A minibinder against a MarR family transcriptional regulator

The starting design is a minibinder of 94 residues that rests three strands and a helix against a MarR family transcriptional regulator from Alphaproteobacteria. Every complex described here is a computed model, and every binding outcome is a prediction drawn from such models, not a measurement.

Target sequence: MIKSTNSGWGTSSTKMSGSGTTDDVIVELMSSISRQFRSELRQASASVGGPATPVQHEMLAYVGRHPGTGIMGLAELARRDKAQVTRTISELEDLELVIRERSASDRRATRVRLSESGEAVFREVLEKRRSLAAAMLGPLRSDERDTLSAMLAKMRSALADS

Starting binder sequence: MPKVEVDVEIKENGIILLHIKFIDPNGKKKSMLLAFAGGMKDEKEYEKVKEKIRKQLEKVKKRRKLSEELFEAMVKKAFEELEKAFEKILKKSQ

The two are predicted to dock like this:
């Protein structure tokens, strides 16, 4: 690999990444795709109805993907502070979209799961998310998706190490 | 007689939302959401939705210890508004 010479050579640079042209494009595409996907999912979630705020929709989805998780676990999964998660779960409980279950032996062991209405809302949002993902990834072959997944995992590991 | 308001919304994807607004025993305004997938395109599905509404409200009554009077008001109002929404669906078939 490389090296580099000026304008065309070959040697250095592959690593014109010091200049950042290819890196800039990759980062911009990741940002754009992420922003567009979130925007589309927010609109799809609104068409389903249910929770009034994006934070409530997000928390409902975490509960649906991790049934029986406690408030501390949900806060860790969502990367949000415990007070905010507690408030959002209480709001969802007031709407009858989630149910709290307490351990008889340890009152701090509160577990959260979806109600029947919460399940209905979650399933519709999940289906729309799957449709959006299928549309986004549809141009890629299966082997390309595997490669992309591995590359993204490497990038995530690099950020976690820093 | 307890005051209960119910708004029914039927989404294009077939999810049915009931927003139920009421006054709790302490005089505070409260609301809740009942949601059902699967649509309501014919009489058979309409009757299933009514059954699900009653079942879910019975669970809410037990969990929140609602009076029988408030529970019956919720069921009555929910059925009234659901029927209006169903009649609109049947008219669109023309």
């Amino acid at each position: 690999m490389i090296k580099s010479t000026n304008s065309g050579w070959g040697t250095s640079s592959t690593k014109m990444s010091g200049s950042g042209t290819t890196d800039d494009v990759i980062v911009e595409l990741m940002s754009s795709i992420s922003r567009q996907f979130r925007s589309e999912l927010r609109q799809a979630s609104a068409s389903v109805g249910g929770p009034a705020t994006p934070v409530q929709h997000e928390m409902l989805a975490y509960v649906g993907r991790h049934p029986g998780t406690g408030i501390m676990g949900l806060a860790e999964l969502a990367r949000r502070d415990k007070a905010q998660v507690t408030r959002t779960i209480s709001e969802l409980e007031d709407l009858e979209l989630v149910i709290r279950e307490r351990s008889a032996s340890d009152r701090r062991a509160t577990r959260v799961r979806l109600s029947e209405s919460g399940e209905a809302v979650f399933r519709e949002v999940l289906e729309k998310r799957r449709s959006l993902a299928a549309a986004m990834l549809g141009p890629l072959r299966s082997d390309e998706r595997d490669t992309l997944s591995a590359m993204l995992a490497k990038m995530r590991s690099a950020l976690a190490d820093s | 007689m307890p005051k209960v308001e119910v708004d029914v919304e039927i989404k294009e994807n077939g999810i049915i939302l009931l927003h139920i607004k009421f006054i709790d025993p302490n005089g505070k305004k409260k609301s809740m959401l009942l949601a059902f997938a699967g649509g309501m395109k014919d009489e058979k599905e309409y009757e299933k939705v009514k059954e699900k509404i009653r079942k879910q409200l019975e669970k809410v009554k037990k969990r929140r210890k609602l009076s029988e009077e408030l529970f019956e008001a919720m069921v009555k109002k929910a059925f009234e508004e659901l029927e209006k929404a169903f009649e609109k669906i049947l008219k669109k078939s023309q």

The binder's third strand runs through the middle of the interface. Its Leu33 makes a backbone hydrogen bond with target Leu95 and packs against target Gly50 and Leu97. Beside it, Met32 lies on target Leu95 and Glu96, and the backbone of Ala35 bonds to target Ser117. To one side, binder Lys11, Ile15 and Leu17 touch target Val48, Glu124 and Gly49, respectively, while binder Asn13 hydrogen bonds to that same glutamate.

On the other side is the binder's first helix. Its Gln56 hydrogen bonds to target Ser117, its Lys59 forms a salt bridge with target Glu116, and its Val60, Arg63 and Arg64 gather around target Glu96. All the mutations that follow are in the binder, and each step is compared with the best design so far.

The first step is Asn13→Thr/Ile15→Glu, and predicted affinity falls sharply. The variant has no reliable modeled placement. Asn13, in a loop, had hydrogen bonded to target Glu124, and Ile15, on the second strand, had packed against it. A carboxylate beside that glutamate would probably be repelled, though the two mutations are not separated here. The starting design is retained.

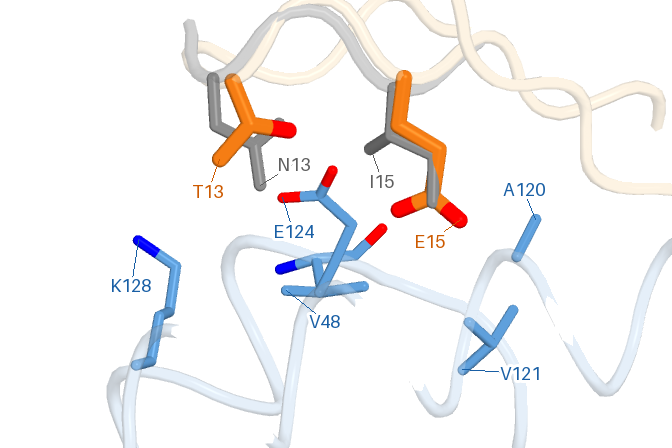
Asn13→Thr/Ile15→Glu laid onto the earlier pose near target Val121 and Glu124, with old side chains gray, new ones orange and target residues blue. Throughout, dashed lines are the polar contacts of just the one model drawn; the description keeps to bonds found in a majority of the models.

With Ser31→Gln/Met32→Ile, on the third strand, predicted affinity is much higher. Gln31 only grazes target Asp94 and Leu95, as the serine did, and Ile32 covers target Leu95 and Glu96, as the methionine did. These contacts do not explain the gain. Isoleucine favors strand conformations and may steady this segment, but neither mutation can be credited alone. Both are carried forward in the best design so far, where Ile15 also rests on target Val121 and Gln56 on target Glu116.

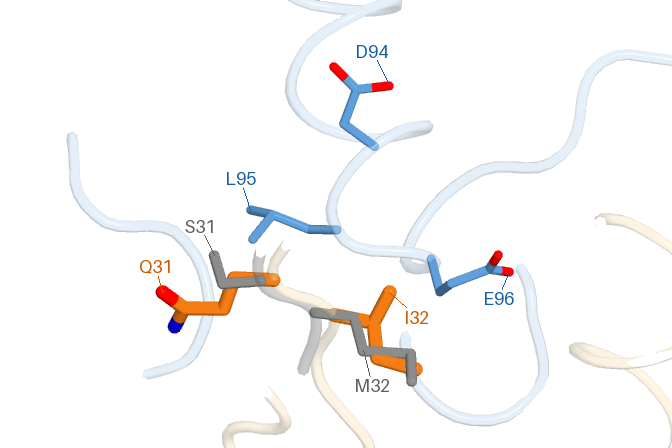
Ser31→Gln/Met32→Ile beside target Asp94, Leu95 and Glu96.

Lys11→Asp/Leu17→Trp, on the first two strands, is predicted to be very harmful. Lys11 had brushed target residues 47 to 49, whereas the aspartate sits near the like charge of target Glu124. The tryptophan lies on target Val121 instead of Gly49. The binder shifts, losing the contact of Ile15 with target Val121, of Leu33 with target Gly50, and the hydrogen bond from Gln56 to target Ser117. Repulsion and bulk may both displace it, and the pair is dropped.

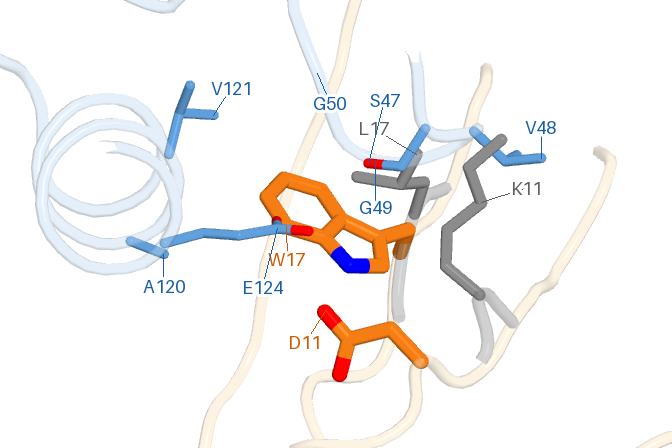
Lys11→Asp/Leu17→Trp with target Val48, Gly49, Val121 and Glu124.

Next comes Ala35→Lys/Gln56→Glu, for which predicted affinity is far lower. The lysine keeps the backbone bond to target Ser117, lies along target Ala120 and Val121, bonds to the backbone of target Val48 and forms a salt bridge with target Glu124. However, Glu56 gives up the glutamine's bond to Ser117 and brings negative charge close to target Glu116. Binder Asn13 and Ile15 also lose their holds on target Glu124 and Val121. The added contacts apparently cannot offset these costs, and neither mutation is kept.

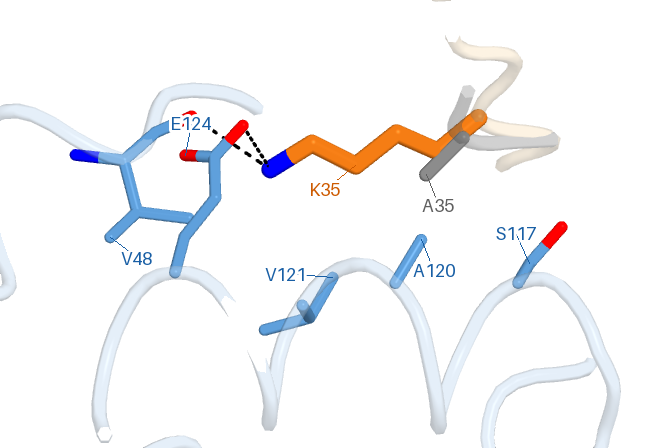
Ala35→Lys among target Val48, Ser117, Ala120, Val121 and Glu124.

Gln56→Met/Arg63→His changes the first helix, and predicted affinity falls steeply. No dependable pose emerges. Methionine lacks the amide that bonded to target Ser117. Histidine, shorter than arginine and mostly uncharged, is a poor substitute for a residue that paired with target Glu96 and leaned on target Ile99. Either loss could matter, and the original residues stay.

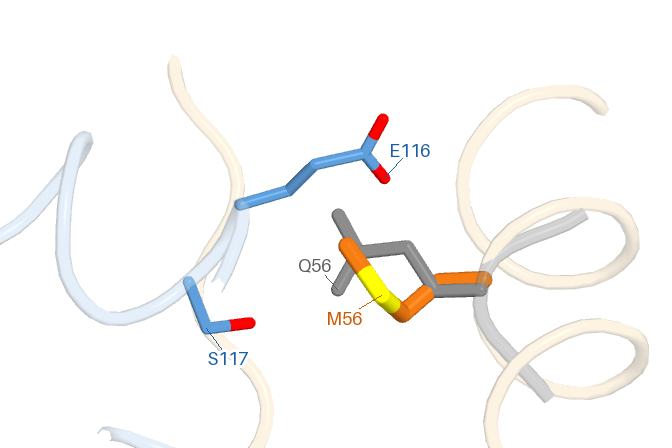
Gln56→Met superimposed on the earlier pose, next to target Glu116 and Ser117.

For Ile15→Glu/Val60→Ile/Leu66→Trp, predicted affinity is much lower. The model cannot place this binder with confidence. Val60 had touched target Glu96, and isoleucine is a modest enlargement, while Leu66 sits in a loop without steady target contact. Suspicion therefore falls on Glu15, which replaces a nonpolar contact on target Val121 and Glu124 with a charge. The variant is set aside.

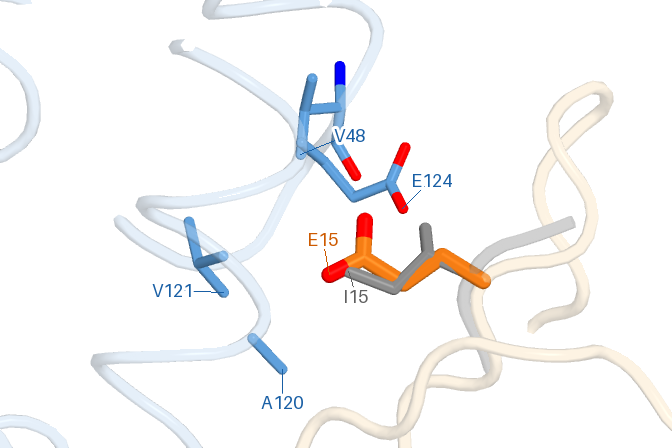
Ile15→Glu overlaid on the earlier pose, facing target Val48, Val121 and Glu124.

The following step is Asn13→Thr/Lys29→Pro/Val60→Ile, and predicted affinity rises. Thr13 gives up the hydrogen bond to target Glu124 and only skims that residue and target Lys128. Position 29, on the third strand, has no lasting target contact before or after. Ile60 packs on target Glu96 as valine did, perhaps more fully, but the contacts do not reveal the source of the gain. All three mutations join the best design so far. Since Thr13 and Ile60 are acceptable here, Glu15 becomes the likelier cause of the earlier losses involving them.

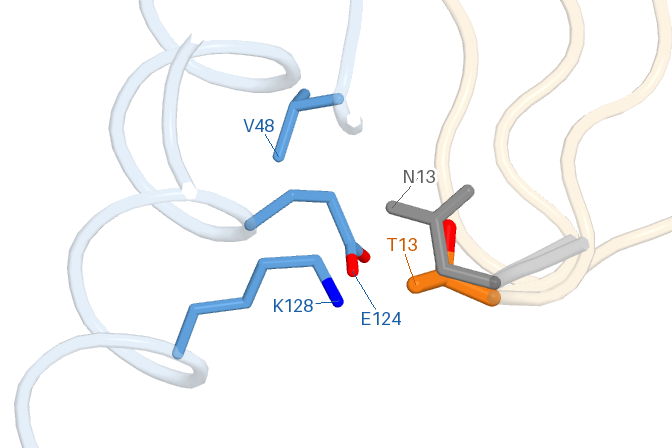
Asn13→Thr near target Val48, Glu124 and Lys128.

Predicted affinity falls a long way with Arg63→Phe/Arg64→His. The binder no longer settles into a credible pose. Both arginines had formed salt bridges with target Glu96, and Arg64 had also bonded to the backbone of target Asp94. Rings with little or no charge presumably cannot do the work of these long cationic side chains, which remain in place.

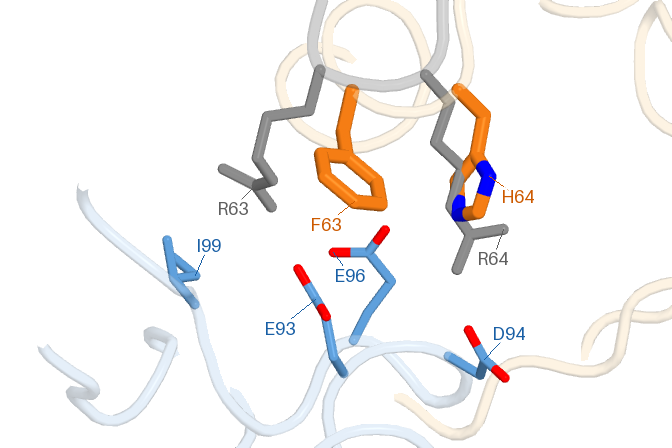
Arg63→Phe/Arg64→His laid onto the earlier pose, with target Asp94, Glu96 and Ile99.

Ala37→Pro/Gln56→Met is predicted to be harmful. Position 37, in a loop, has only marginal contact with target Ala120 as either residue. Met56 still packs on target Glu116 but loses the hydrogen bond to target Ser117. Binder Lys11 and Thr13 gain bonds to target Ser47 and Glu124, while Ile15 leaves target Val121. The decline is smaller than with Glu56 and its partner mutation, which may mean that a neutral side chain is less disruptive here than an acid. The pair is not adopted.

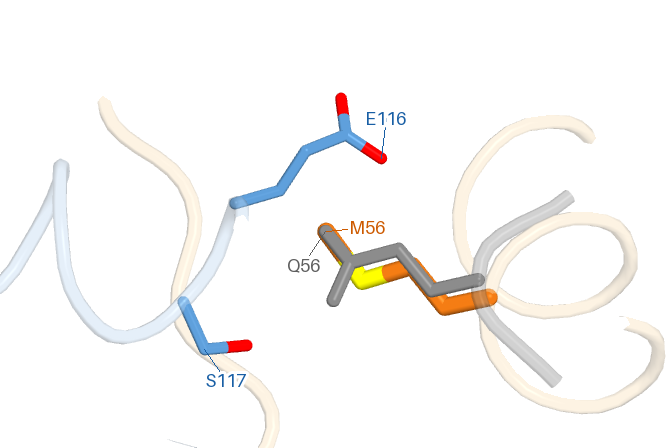
Gln56→Met alongside target Glu116 and Ser117.

After Ile15→Glu/Ala37→Pro/Ser93→Ala, predicted affinity is far lower. The binder's position on the target is uncertain. Ser93, on the second helix, had no steady target contact, and Pro37 was compatible with a defined pose in the previous step. That again points to the acid at position 15, close to target Glu124. None of these mutations is retained.

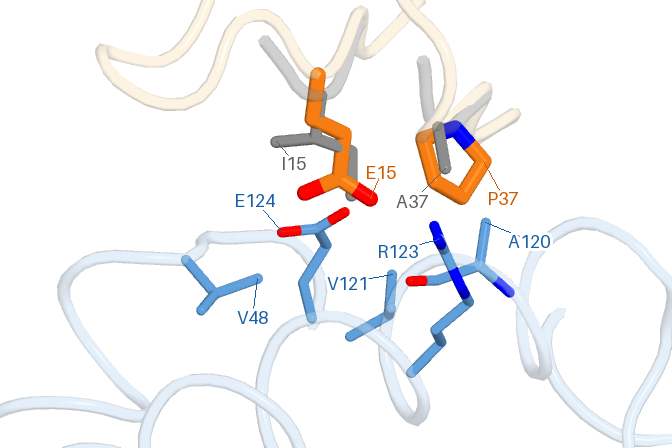
Ile15→Glu/Ala37→Pro superimposed on the earlier pose, near target Ala120, Val121 and Glu124.

Ile15→Glu/Leu17→Phe alters neighboring side chains on the second strand, and predicted affinity falls heavily. No trustworthy complex results. Besides exchanging Ile15's packing for a charge, the pair puts a rigid ring where leucine lay against target Gly49. The ring may crowd the target backbone, but its effect cannot be told from the glutamate's. Both are discarded.

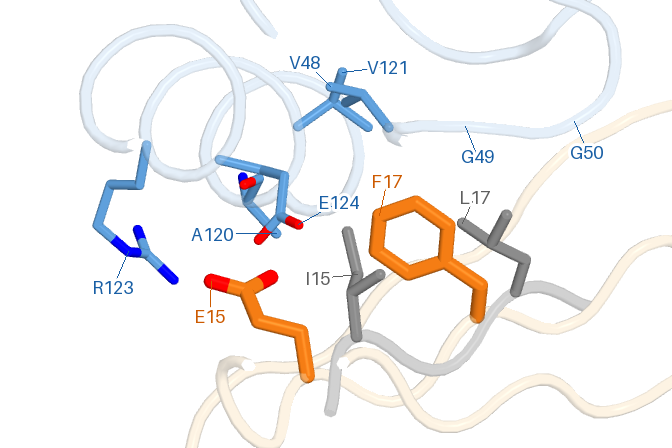
Ile15→Glu/Leu17→Phe with target Gly49, Val121 and Glu124.

At the same positions, Ile15→Val/Leu17→Val gives much lower predicted affinity. Val15 still touches target Glu124 but no longer packs on target Val121. Val17 loses target Gly49 and merely grazes target Val48. New hydrogen bonds from binder Lys11 and Thr13 to target Ser47 and Glu124 do not compensate. Nonpolar character alone seems insufficient, since these side chains apparently also need the length to reach the target. Ile15 and Leu17 stay.

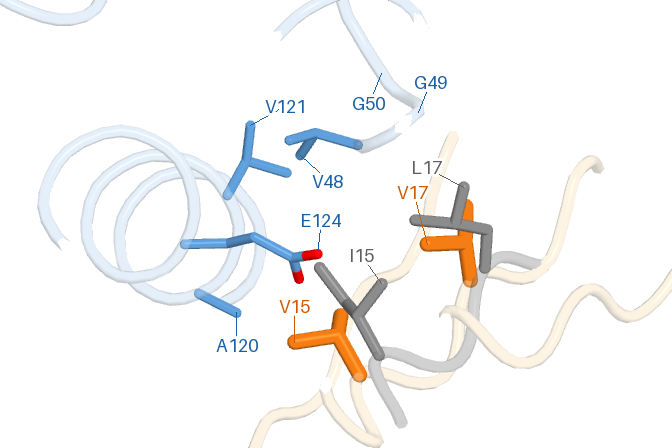
Ile15→Val/Leu17→Val opposite target Val48, Gly49, Val121 and Glu124.

The step Ala35→Val/Arg63→Asn is predicted to be strongly harmful. It yields no convincing pose. Ala35 had sat directly against target Ser117, where a branched side chain might disturb the backbone hydrogen bond, although the unbranched lysine preserved it. Asparagine at position 63 has neither the charge nor the reach that arginine offered target Glu96. The two effects cannot be separated, and the variant is abandoned.

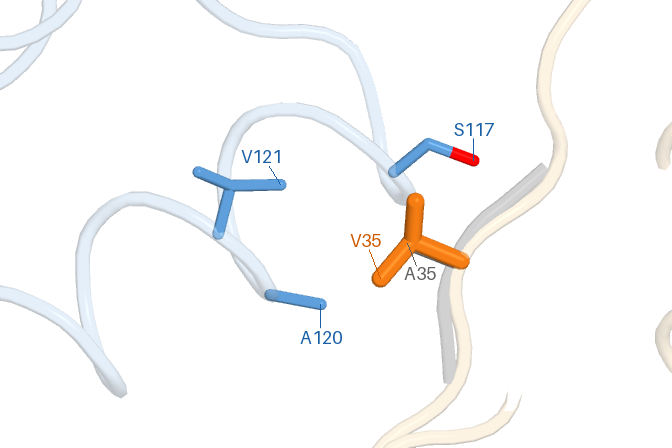
Ala35→Val beside target Ser117, Ala120 and Val121.

With Leu17→Pro/Ile60→Gly, predicted affinity falls greatly. The model finds no secure placement. The mutations remove the side chains that packed on target Gly49 and Glu96. Proline also interrupts a strand's hydrogen bonding, and glycine tends to loosen a helix, so the binder's own fold may suffer. The best design so far is unchanged.

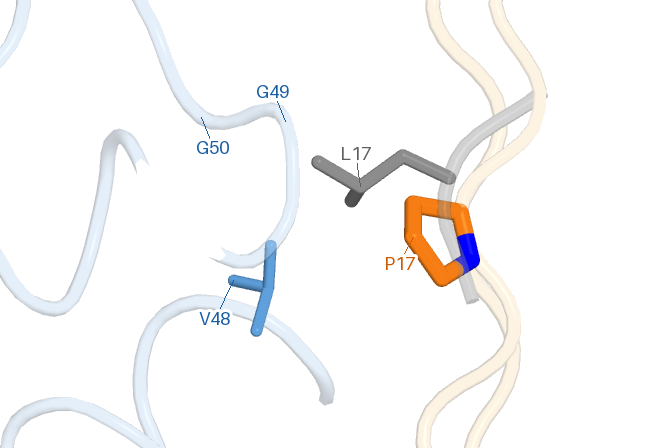
Leu17→Pro next to target Val48, Gly49 and Gly50.

Ile15→Glu/Leu17→Phe/Gln56→Met leaves predicted affinity far lower. Its pose is unresolved, as it was for the same strand mutations without Met56. The methionine removes the amide facing target Ser117 and evidently does nothing to make up for the changes opposite target Gly49 and Val121. This combination is not kept.

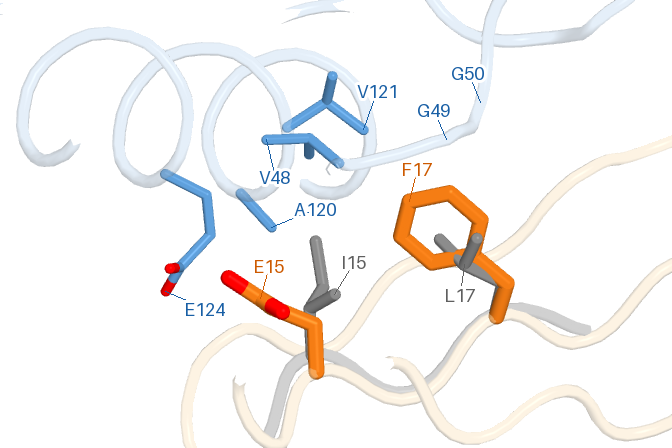
Ile15→Glu/Leu17→Phe overlaid on the earlier pose, with target Gly49, Val121 and Glu124.

For Leu33→Tyr/Gln56→Asp/Arg63→Lys, predicted affinity falls markedly. Tyr33 preserves the backbone bond to target Leu95 and the packing on target Gly50 and Leu97, and adds packing on Leu95. Lys63 keeps the salt bridge to target Glu96 but loses target Ile99. Asp56, like Glu56 before it, forfeits the bond to target Ser117 and sits near the negative charge of target Glu116. Binder Lys59 loses its salt bridge to that glutamate, and Ile15 comes off target Val121, although Lys11 and Thr13 gain hydrogen bonds. The acid is the most plausible cause, without being isolated, and all three mutations are dropped.

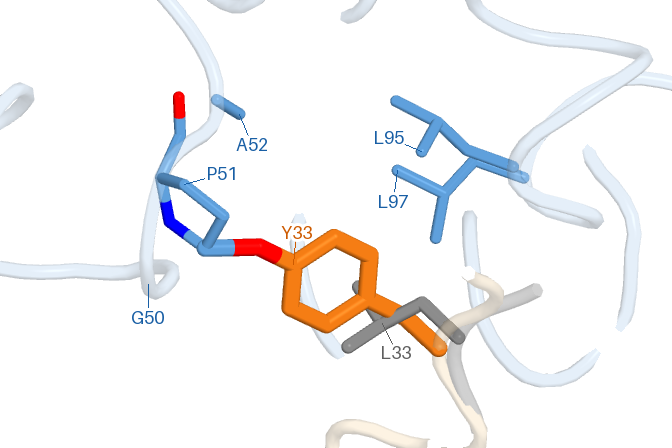
Leu33→Tyr among target Gly50, Leu95 and Leu97.

Predicted affinity is much lower with Ile15→Glu/Ala37→Pro/Lys91→Arg. There is no well-defined pose. Lys91, on the second helix, had no steady contact with the target, and arginine conserves its charge. As in the similar step with Ala93, the likely difficulty is a glutamate facing target Val121 and Glu124. The variant is passed over.

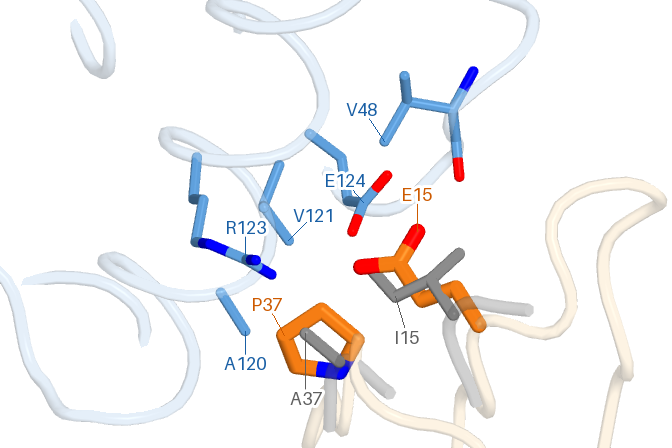
Ile15→Glu/Ala37→Pro laid onto the earlier pose, opposite target Ala120, Val121 and Glu124.

Ile15→Glu/Gln56→Met/Leu66→Trp is predicted to be highly harmful. Here too the placement is unreliable. Leu66 had no regular target partner, while Ile15 and Gln56 had engaged target Val121 and Ser117. Met56 has allowed a defined pose elsewhere, but no variant containing Glu15 has one, which implicates the glutamate even though it never appears alone. These mutations are not carried forward.

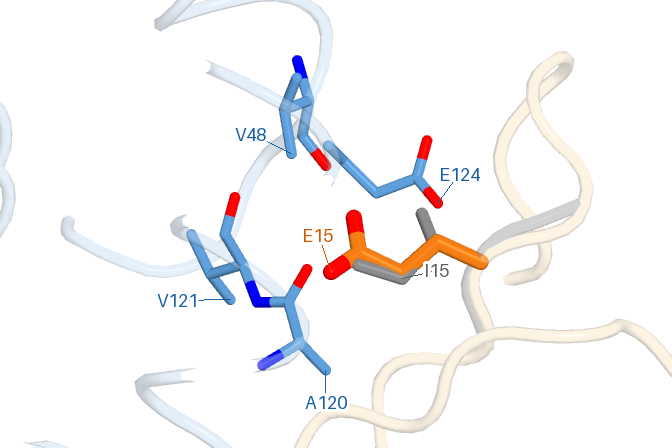
Ile15→Glu superimposed on the earlier pose, near target Val48, Val121 and Glu124.

The best design overall comes from the seventh step and carries Asn13→Thr/Lys29→Pro/Ser31→Gln/Met32→Ile/Val60→Ile. Its predicted affinity is much higher than that of the starting design, and its interface is modeled with confidence.

Final binder sequence: MPKVEVDVEIKETGIILLHIKFIDPNGKPKQILLAFAGGMKDEKEYEKVKEKIRKQLEKIKKRRKLSEELFEAMVKKAFEELEKAFEKILKKSQ

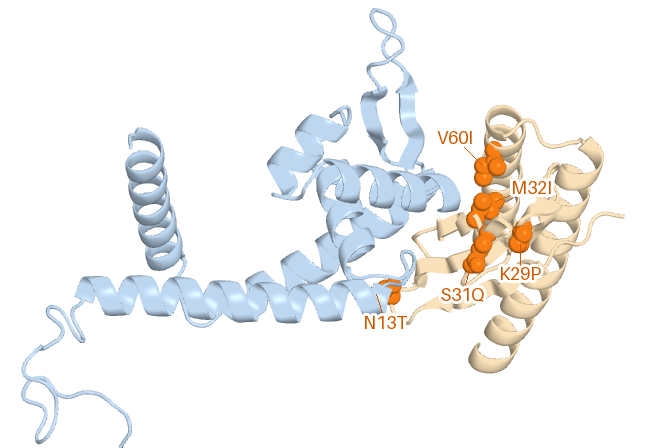
The whole final complex, with the target pale blue, the binder pale orange and side chains that differ from the start as orange spheres.

The predictions favor a binder whose third strand makes backbone hydrogen bonds to target Leu95 and Ser117, with isoleucine at position 32, leucine at 33 and a small alanine at 35. The adjacent strand does best with medium-sized aliphatic side chains, Ile15 against target Val121 and Glu124 and Leu17 against target Gly49. Variants that shorten this pair, or put an aromatic ring or proline at 17, all fare poorly. The hydrogen bond from position 13 appears dispensable.

On the helix, the predictions favor a neutral hydrogen-bonding glutamine at 56 for target Ser117, a lysine at 59 for target Glu116, and isoleucine at 60 with arginines at 63 and 64 around target Glu96. The clearest thing to avoid is negative charge at binder positions 11, 15 and 56, near target Glu124 and Glu116. Because the mutations come in groups, these preferences are inferences, but they consistently favor close nonpolar packing on the strands and positive or neutral polar groups facing the target's acids.